# A minibinder at the edge of a YtkD strand

The starting design is a 73-residue minibinder that lays its short strand alongside a strand of its target, the 8-oxo-dGTP diphosphatase YtkD from Bacillota. Loops and helices on either side extend the contact. All structures and binding effects described here come from computation, and none has been measured.

Target sequence: MKVSFYESVAEHDLKFAVIISRYLKQWVFCKHKQRKTFEIPGGHRENGESIEACARRELYEETGAVTYTLERLCDYGVVEKTGSKESFGTIFYAEIEKMADLPDSEIEKIFLSKELPECWTYPEIQPYMIDEYKRRRGS

Starting binder sequence: SEAYRRAYRLLEEAERAGLSDEEKERVADEAYRIINEARGGRLRPVVFEGFEDKAEMLEVKREFLKPLIELLQ

Folding the sequences together gives this model.
Amino acid sequence: MKVSFYESVAEHDLKFAVIISRYLKQWVFCKHKQRKTFEIPGGHRENGESIEACARRELYEETGAVTYTLERLCDYGVVEKTGSKESFGTIFYAEIEKMADLPDSEIEKIFLSKELPECWTYPEIQPYMIDEYKRRRGS
Amino acid sequence: SEAYRRAYRLLEEAERAGLSDEEKERVADEAYRIINEARGGRLRPVVFEGFEDKAEMLEVKREFLKPLIELLQ
Repeated sequence: MKVSFYESVAEHDLKFAVIISRYLKQWVFCKHKQRKTFEIPGGHRENGESIEACARRELYEETGAVTYTLERLCDYGVVEKTGSKESFGTIFYAEIEKMADLPDSEIEKIFLSKELPECWTYPEIQPYMIDEYKRRRGS
Repeated sequence: SEAYRRAYRLLEEAERAGLSDEEKERVADEAYRIINEARGGRLRPVVFEGFEDKAEMLEVKREFLKPLIELLQ
């Protein structure tokens, strides 16, 4: 599995939004009810939804965030195996100012973390997305 | 509301009383419980991770709780 980063991918090809999120100067991660690992907030784009609308919906659904800034960072592609078709998404950055109650969802709990977790659901992807954010923003 | 005043007072008193870190944690947990009960048990569990300094973690936890208390108004 390999991740690559792009300045622009055609909107039609973008299937996922990932939102690197901070709140109170801490990283925000999600624990899925059926998994033991951490994830960066995000999810699949729905029919008729722009990639930005997807990001806003997933951020609310997974963290309860209601007031925040949101900025597009870049697009990315993932190839699961050599020779497999590349799938694309967009990485956003959110600085969260206010969270509401967590809506009913597949998320068991959220983490406010000073440091990056060691146990990722997607260890070949998610740490590299954070590294790319750091490279672009210097945070 | 009564829940708002209780939670706010707990957090304010913890700040002023010179409590140990363990006592501050218990006070913060009580404030969270009060807020969660007032919200019908619908607050998300939140874990504070990666802090080597417990005092720093407790400060972040207090700052997390303050906006939630405002929602009770």

Backbone hydrogen bonds join the binder's Pro45, Val47 and Glu49 to the target's Ile110, Leu112 and Lys114. The binder's Val46, Phe48 and Phe64 gather around target Leu112. Salt bridges flank this core, one from binder Arg39 to target Asp101 and another from binder Glu56 to target Lys114.

Each step mutates the parent, meaning the best design so far, and is judged against it.

## The paired strand and its surroundings

Is predicted binding better with valine in place of Leu71, in the binder's third helix, or not?

Result: Not. It is predicted to be worse, and Leu71 stays. The leucine only grazes the target's Lys98 and Met99, yet the variant cannot be placed reliably on the target. Such light contacts do not explain the loss, though valine's branching near the backbone may suit the helix less well.

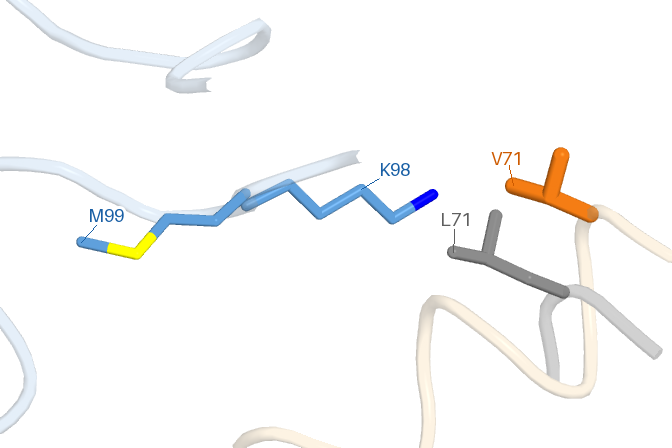
Valine (orange) in place of the binder's Leu71 (gray), with the target's Lys98 and Met99 in blue. The close-ups each come from a single predicted structure, whose polar contacts are dashed; the text counts only contacts that most of the models share.

Does the binder lose or gain predicted affinity with isoleucine in place of Gly50, in the loop after its strand?

Result: It loses a great deal of predicted affinity, so the parent stands. Gly50 lies just within reach of the target's Ser113, Lys114 and Glu115, and the variant has no dependable bound arrangement. There may be no room for a large side chain, or the loop may need a bend that only glycine makes easily.

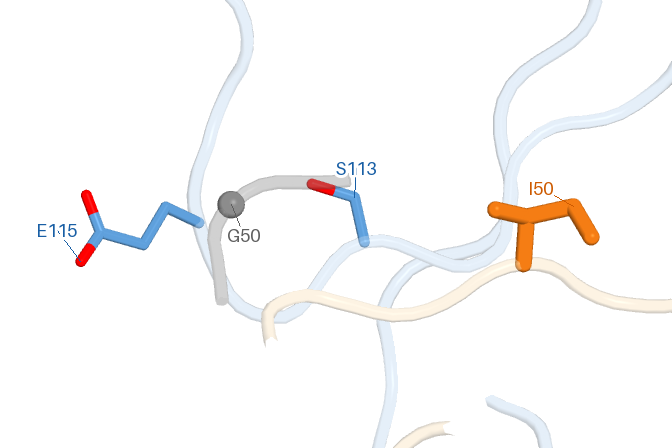
Isoleucine in place of Gly50, overlaid on the parent's pose, near target Ser113 and Glu115.

With glutamate in place of Val47, in its strand, would the binder be expected to hold the target more firmly?

Result: Yes, more firmly by prediction, and this becomes the parent. Like valine, glutamate rests against the target's Lys109 and Phe111 and makes backbone hydrogen bonds to Ile110 and Leu112. It adds a salt bridge to Lys109, the likely source of the gain.

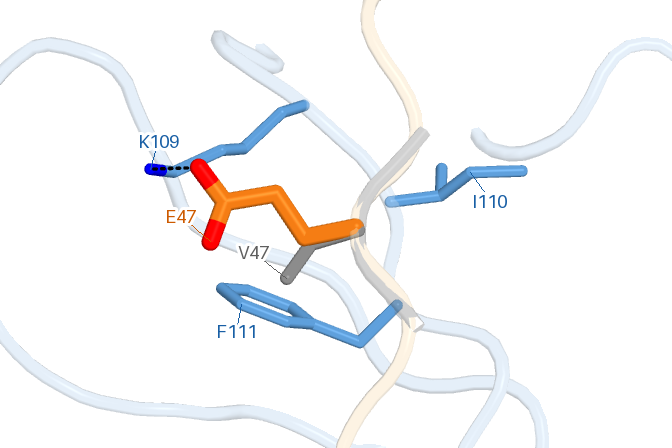
Glutamate in place of Val47, with target Lys109, Ile110 and Phe111.

Does methionine in place of Glu47, at that same strand position, make this a better binder in the model?

Result: No, the model makes it a worse one, and Glu47 is kept. Methionine preserves the backbone bonds and the contact with target Lys109 and Phe111, but cannot form the salt bridge. With both valine and methionine trailing glutamate, the negative charge appears to be what counts.

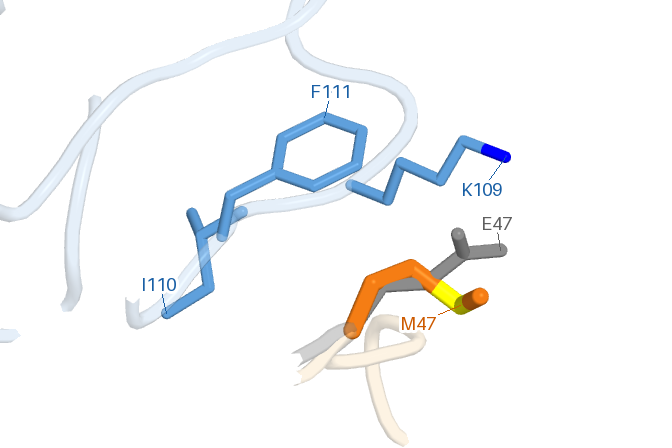
Methionine in place of Glu47, with target Lys109, Ile110 and Phe111.

## The loops at either end of the strand

Does leucine in place of Phe51, in the loop after the binder's strand, leave predicted affinity intact?

Result: No, predicted affinity drops sharply, and the mutation is discarded. Phe51 leans on the target's Gln26 and Lys114, whereas the leucine variant finds no convincing position. A flat ring may cover the long stems of those side chains in a way that the smaller, branched leucine cannot.

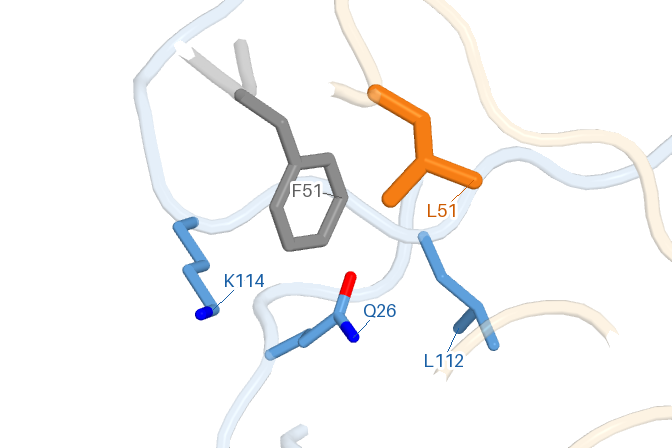
Leucine in place of Phe51, with target Gln26, Leu112 and Lys114.

Does tyrosine in place of Arg44, in the loop before the strand, reduce the binder's computed affinity?

Result: Yes, it reduces computed affinity, so Arg44 remains. In the parent, arginine lies against the target's Leu102 and Ile107 and hydrogen-bonds to Ser105. Tyrosine keeps Leu102 but trades the others for contact with target Asp101 and Ile110 and a hydrogen bond to the backbone of Thr63. These apparently do not make up for a flexible, positive side chain beside an acidic target loop.

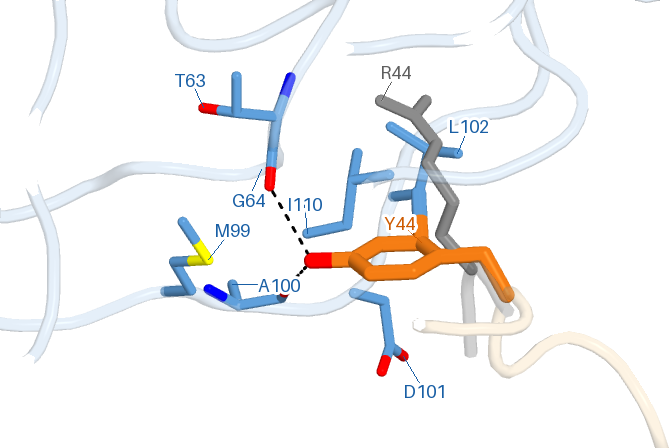
Tyrosine in place of Arg44, among target residues including Thr63, Asp101, Leu102 and Ile110.

Is modelled binding better with alanine in place of the binder's loop residue Gly50, or not?

Result: Not. Modelled binding is far worse, and glycine stays. Glycine's faint contact with target Lys114 and Glu115 gives way to an uncertain placement of the binder. Alanine adds just a methyl group, which suggests that isoleucine's trouble goes beyond its bulk.

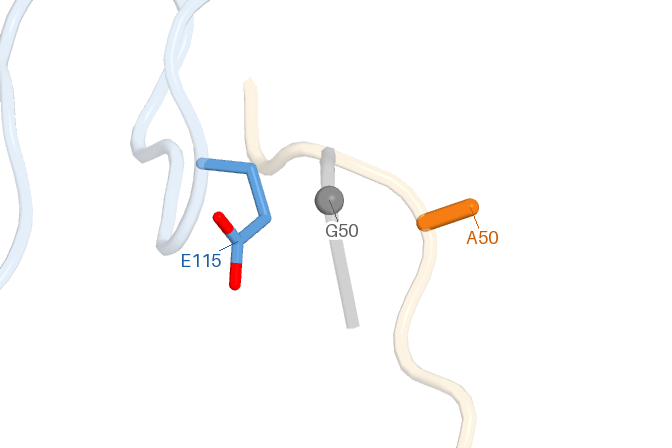
Alanine in place of Gly50, overlaid on the parent's pose, near target Glu115.

## Along the target's stretch from Lys109 to Glu115

Could you tell me whether phenylalanine in place of Glu56, in the binder's third helix, loses or gains predicted affinity?

Result: It loses predicted affinity by a wide margin, and the parent is unchanged. Glu56 sits against target Lys114 and forms a salt bridge with it, while the variant yields no trustworthy complex. Losing the charge pair is a plausible cause, although the bulky ring could also contribute.

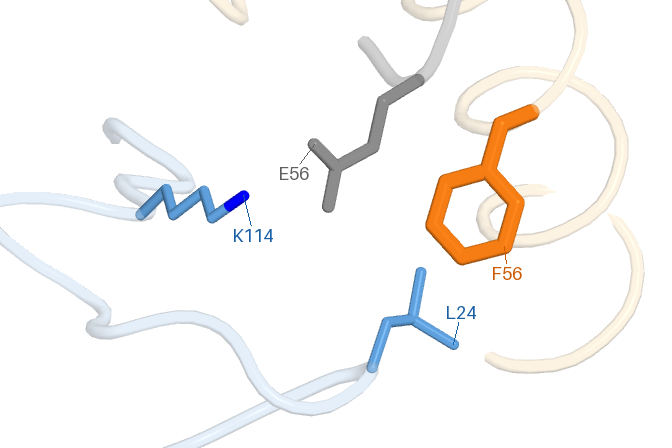
Phenylalanine in place of Glu56, overlaid on the parent's pose, with target Leu24 and Lys114.

With alanine in place of Glu49, at the end of its strand, would the binder be expected to hold on more firmly?

Result: No, about as firmly as before in the prediction, so the parent keeps Glu49. Alanine retains the backbone bonds to target Leu112 and Lys114 and the contact with Ser113. It no longer reaches target Phe111, and binder Glu47 stops nestling against target Lys109. The backbone seems to matter more here than the glutamate side chain.

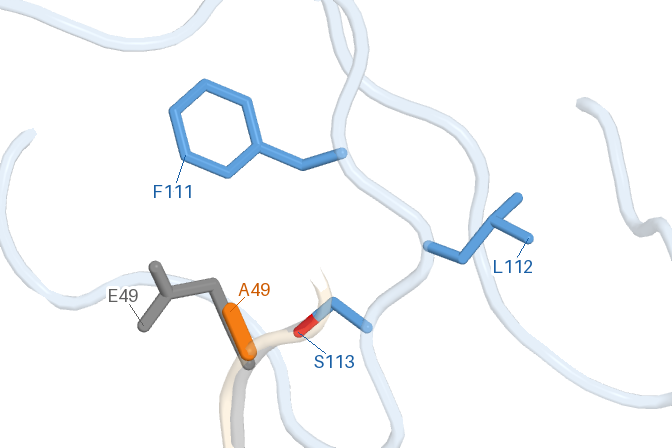
Alanine in place of Glu49, with target Phe111, Leu112 and Ser113.

Does glutamine in place of Val46, at the start of the strand, make this a better binder by prediction?

Result: No, it is predicted to be a much worse one, and Val46 is retained. Valine fits against the target's Ile110 and Leu112, and with glutamine the binder's position becomes unclear. A polar amide probably suits that oily patch poorly, and glutamine also favors strands less than valine does.

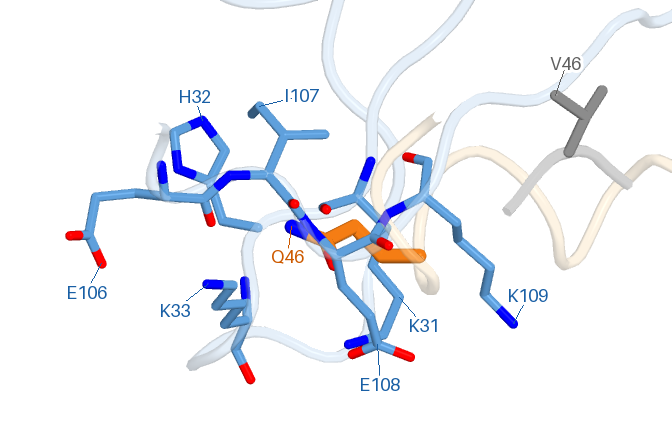
Glutamine in place of Val46, overlaid on the parent's pose, with target Lys31 to Lys33 and Glu106 to Lys109.

Do tryptophan in place of Phe51, in the binder's loop, and leucine in place of Phe64, in its third helix, leave computed affinity intact?

Result: No, computed affinity falls steeply, and neither mutation is kept. In the parent, Phe51 meets target Gln26 and Lys114, and Phe64 meets target Tyr23 and Leu112. The variant cannot be positioned with confidence. One site may be overfilled or the other underfilled, but the effects cannot be separated.

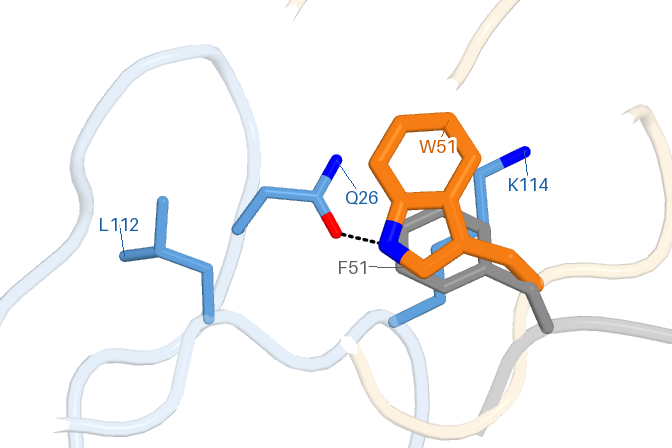
Tryptophan in place of Phe51, with target Gln26, Leu112 and Lys114.

Does valine in place of the loop's Gly50 reduce the binder's predicted affinity?

Result: Yes, it greatly reduces predicted affinity, and the parent stands. Glycine skims target Lys114 and Glu115, while valine leaves the complex unresolved. Alanine, valine and isoleucine all fare badly, pointing to a need for glycine's tiny size or its backbone freedom.

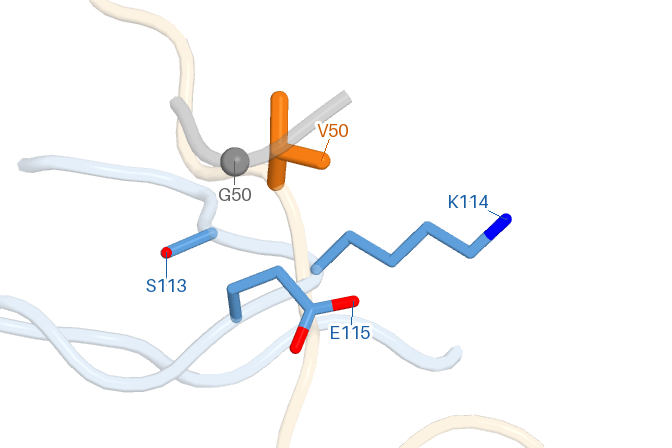
Valine in place of Gly50, overlaid on the parent's pose, with target Ser113, Lys114 and Glu115.

## The helices and the strand beside them

Is predicted binding better with histidine in place of Arg39, in the binder's second helix, and tyrosine in place of Pro67, in its third?

Result: No, predicted binding is far worse, and both mutations are dropped. Arg39 forms a salt bridge with target Asp101, and Pro67 brushes target Tyr23. No reliable complex emerges for the variant. Losing the bridge may contribute, but this step cannot apportion the blame.

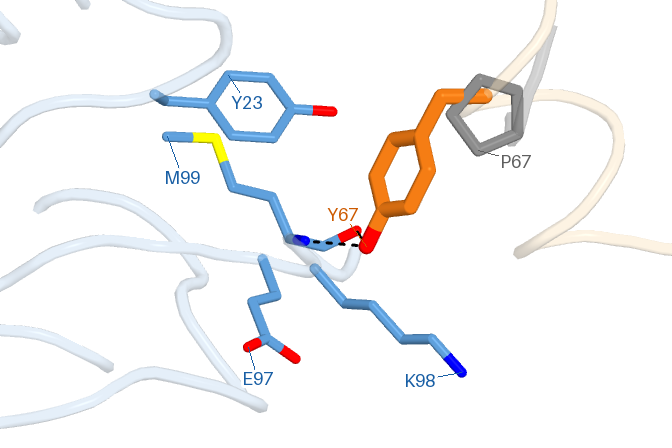
Tyrosine in place of Pro67, with target Tyr23, Glu97, Lys98 and Met99.

Does the binder lose or gain modelled affinity with valine in place of Glu49, in its strand, and tyrosine in place of Phe64, in its third helix?

Result: It gains modelled affinity, and both mutations enter the parent. Val49 keeps glutamate's contacts with target Phe111 and Ser113 and its backbone bonds to Leu112 and Lys114. Tyr64 stays against target Tyr23 but, in this model, gives up Leu112. The contacts do not explain the gain. Valine's preference for strands could help, as could tyrosine's hydroxyl, but neither mutation is tested alone.

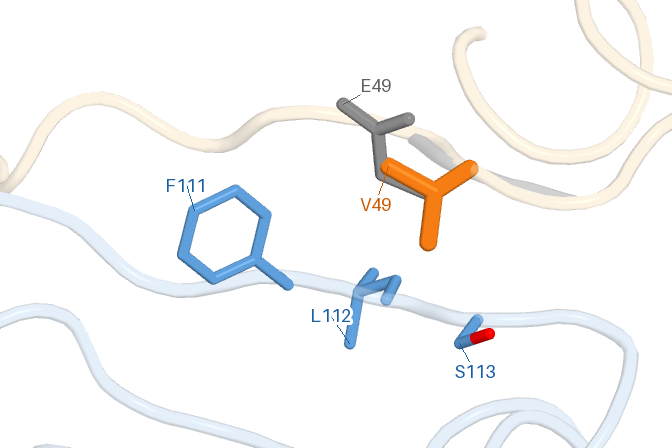
Valine in place of Glu49, with target Phe111, Leu112 and Ser113.

With only histidine in place of Arg39, in its second helix, would the binder be expected to grip more firmly?

Result: No, the predicted grip is less firm, so Arg39 stays. Arginine both presses against target Asp101 and pairs with its charge, whereas histidine hardly reaches it. Histidine is shorter and mostly uncharged at neutral pH, so this position probably needs reach and positive charge.

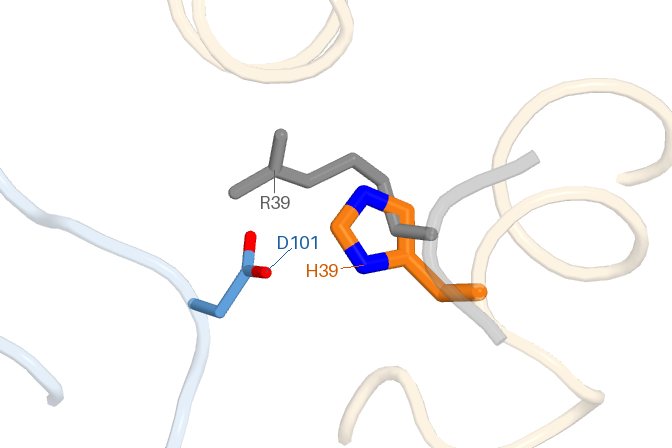
Histidine in place of Arg39, with target Asp101.

Does lysine in place of Pro67, in the third helix, make this a better binder in the model?

Result: Yes, it is predicted to be far better, and it becomes the parent. Where proline only brushes target Tyr23, lysine lies against target Leu24. Elsewhere, binder Leu71 settles onto target Ala100, and binder Arg44 gains a backbone hydrogen bond to target Asp101 while losing contact with Ile110. Removing proline may let the helix sit more snugly. Tyrosine also removes it, in a pair of mutations that fares badly, so lysine itself may matter too.

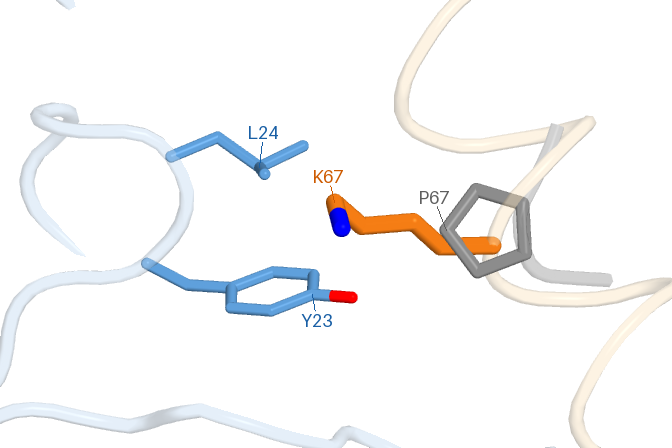
Lysine in place of Pro67, with target Tyr23 and Leu24.

## The interface as a whole

The best design carries glutamate in place of Val47, valine in place of Glu49, tyrosine in place of Phe64 and lysine in place of Pro67. It is predicted to bind far better than the starting design, and its interface is modelled with confidence.

Final binder sequence: SEAYRRAYRLLEEAERAGLSDEEKERVADEAYRIINEARGGRLRPVEFVGFEDKAEMLEVKREYLKKLIELLQ

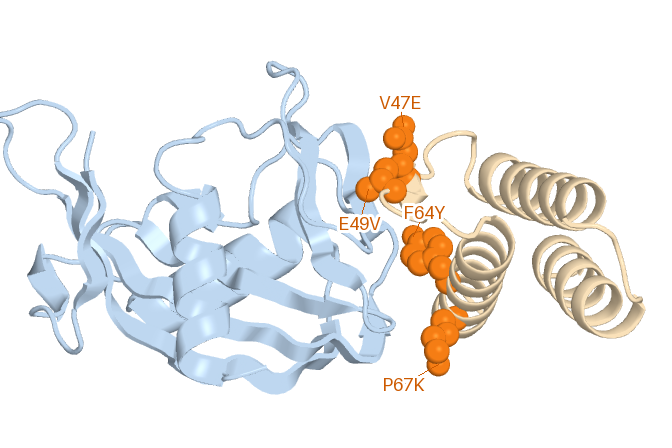
The final complex, with the target in pale blue, the binder in pale orange and the side chains that differ from the start as orange spheres.

What does this target want from a binder?

The predictions favor a strand whose backbone pairs with the target's Ile110, Leu112 and Lys114. On that binder strand, hydrophobic Val46 and Phe48 cover target Leu112, and a negative charge at position 47 meets target Lys109. Position 49 is more forgiving, accepting glutamate, alanine or, alongside Tyr64, valine.

Around the strand, the predictions favor glycine at binder position 50 and phenylalanine at 51. They also favor complementary charges: binder Arg39 with target Asp101, binder Glu56 with target Lys114 and, in the final model, binder Arg44 with target Asp104. The third helix does best with an aromatic ring at 64, which in that model meets target Tyr23 and Leu112, along with lysine at 67 and leucine at 71.

The predictions argue against adding a side chain at binder position 50, putting a polar one at 46, keeping proline at 67 or giving up the salt bridges. They also caution against treating a lightly contacting residue as unimportant, since some of the largest computed changes come from such positions.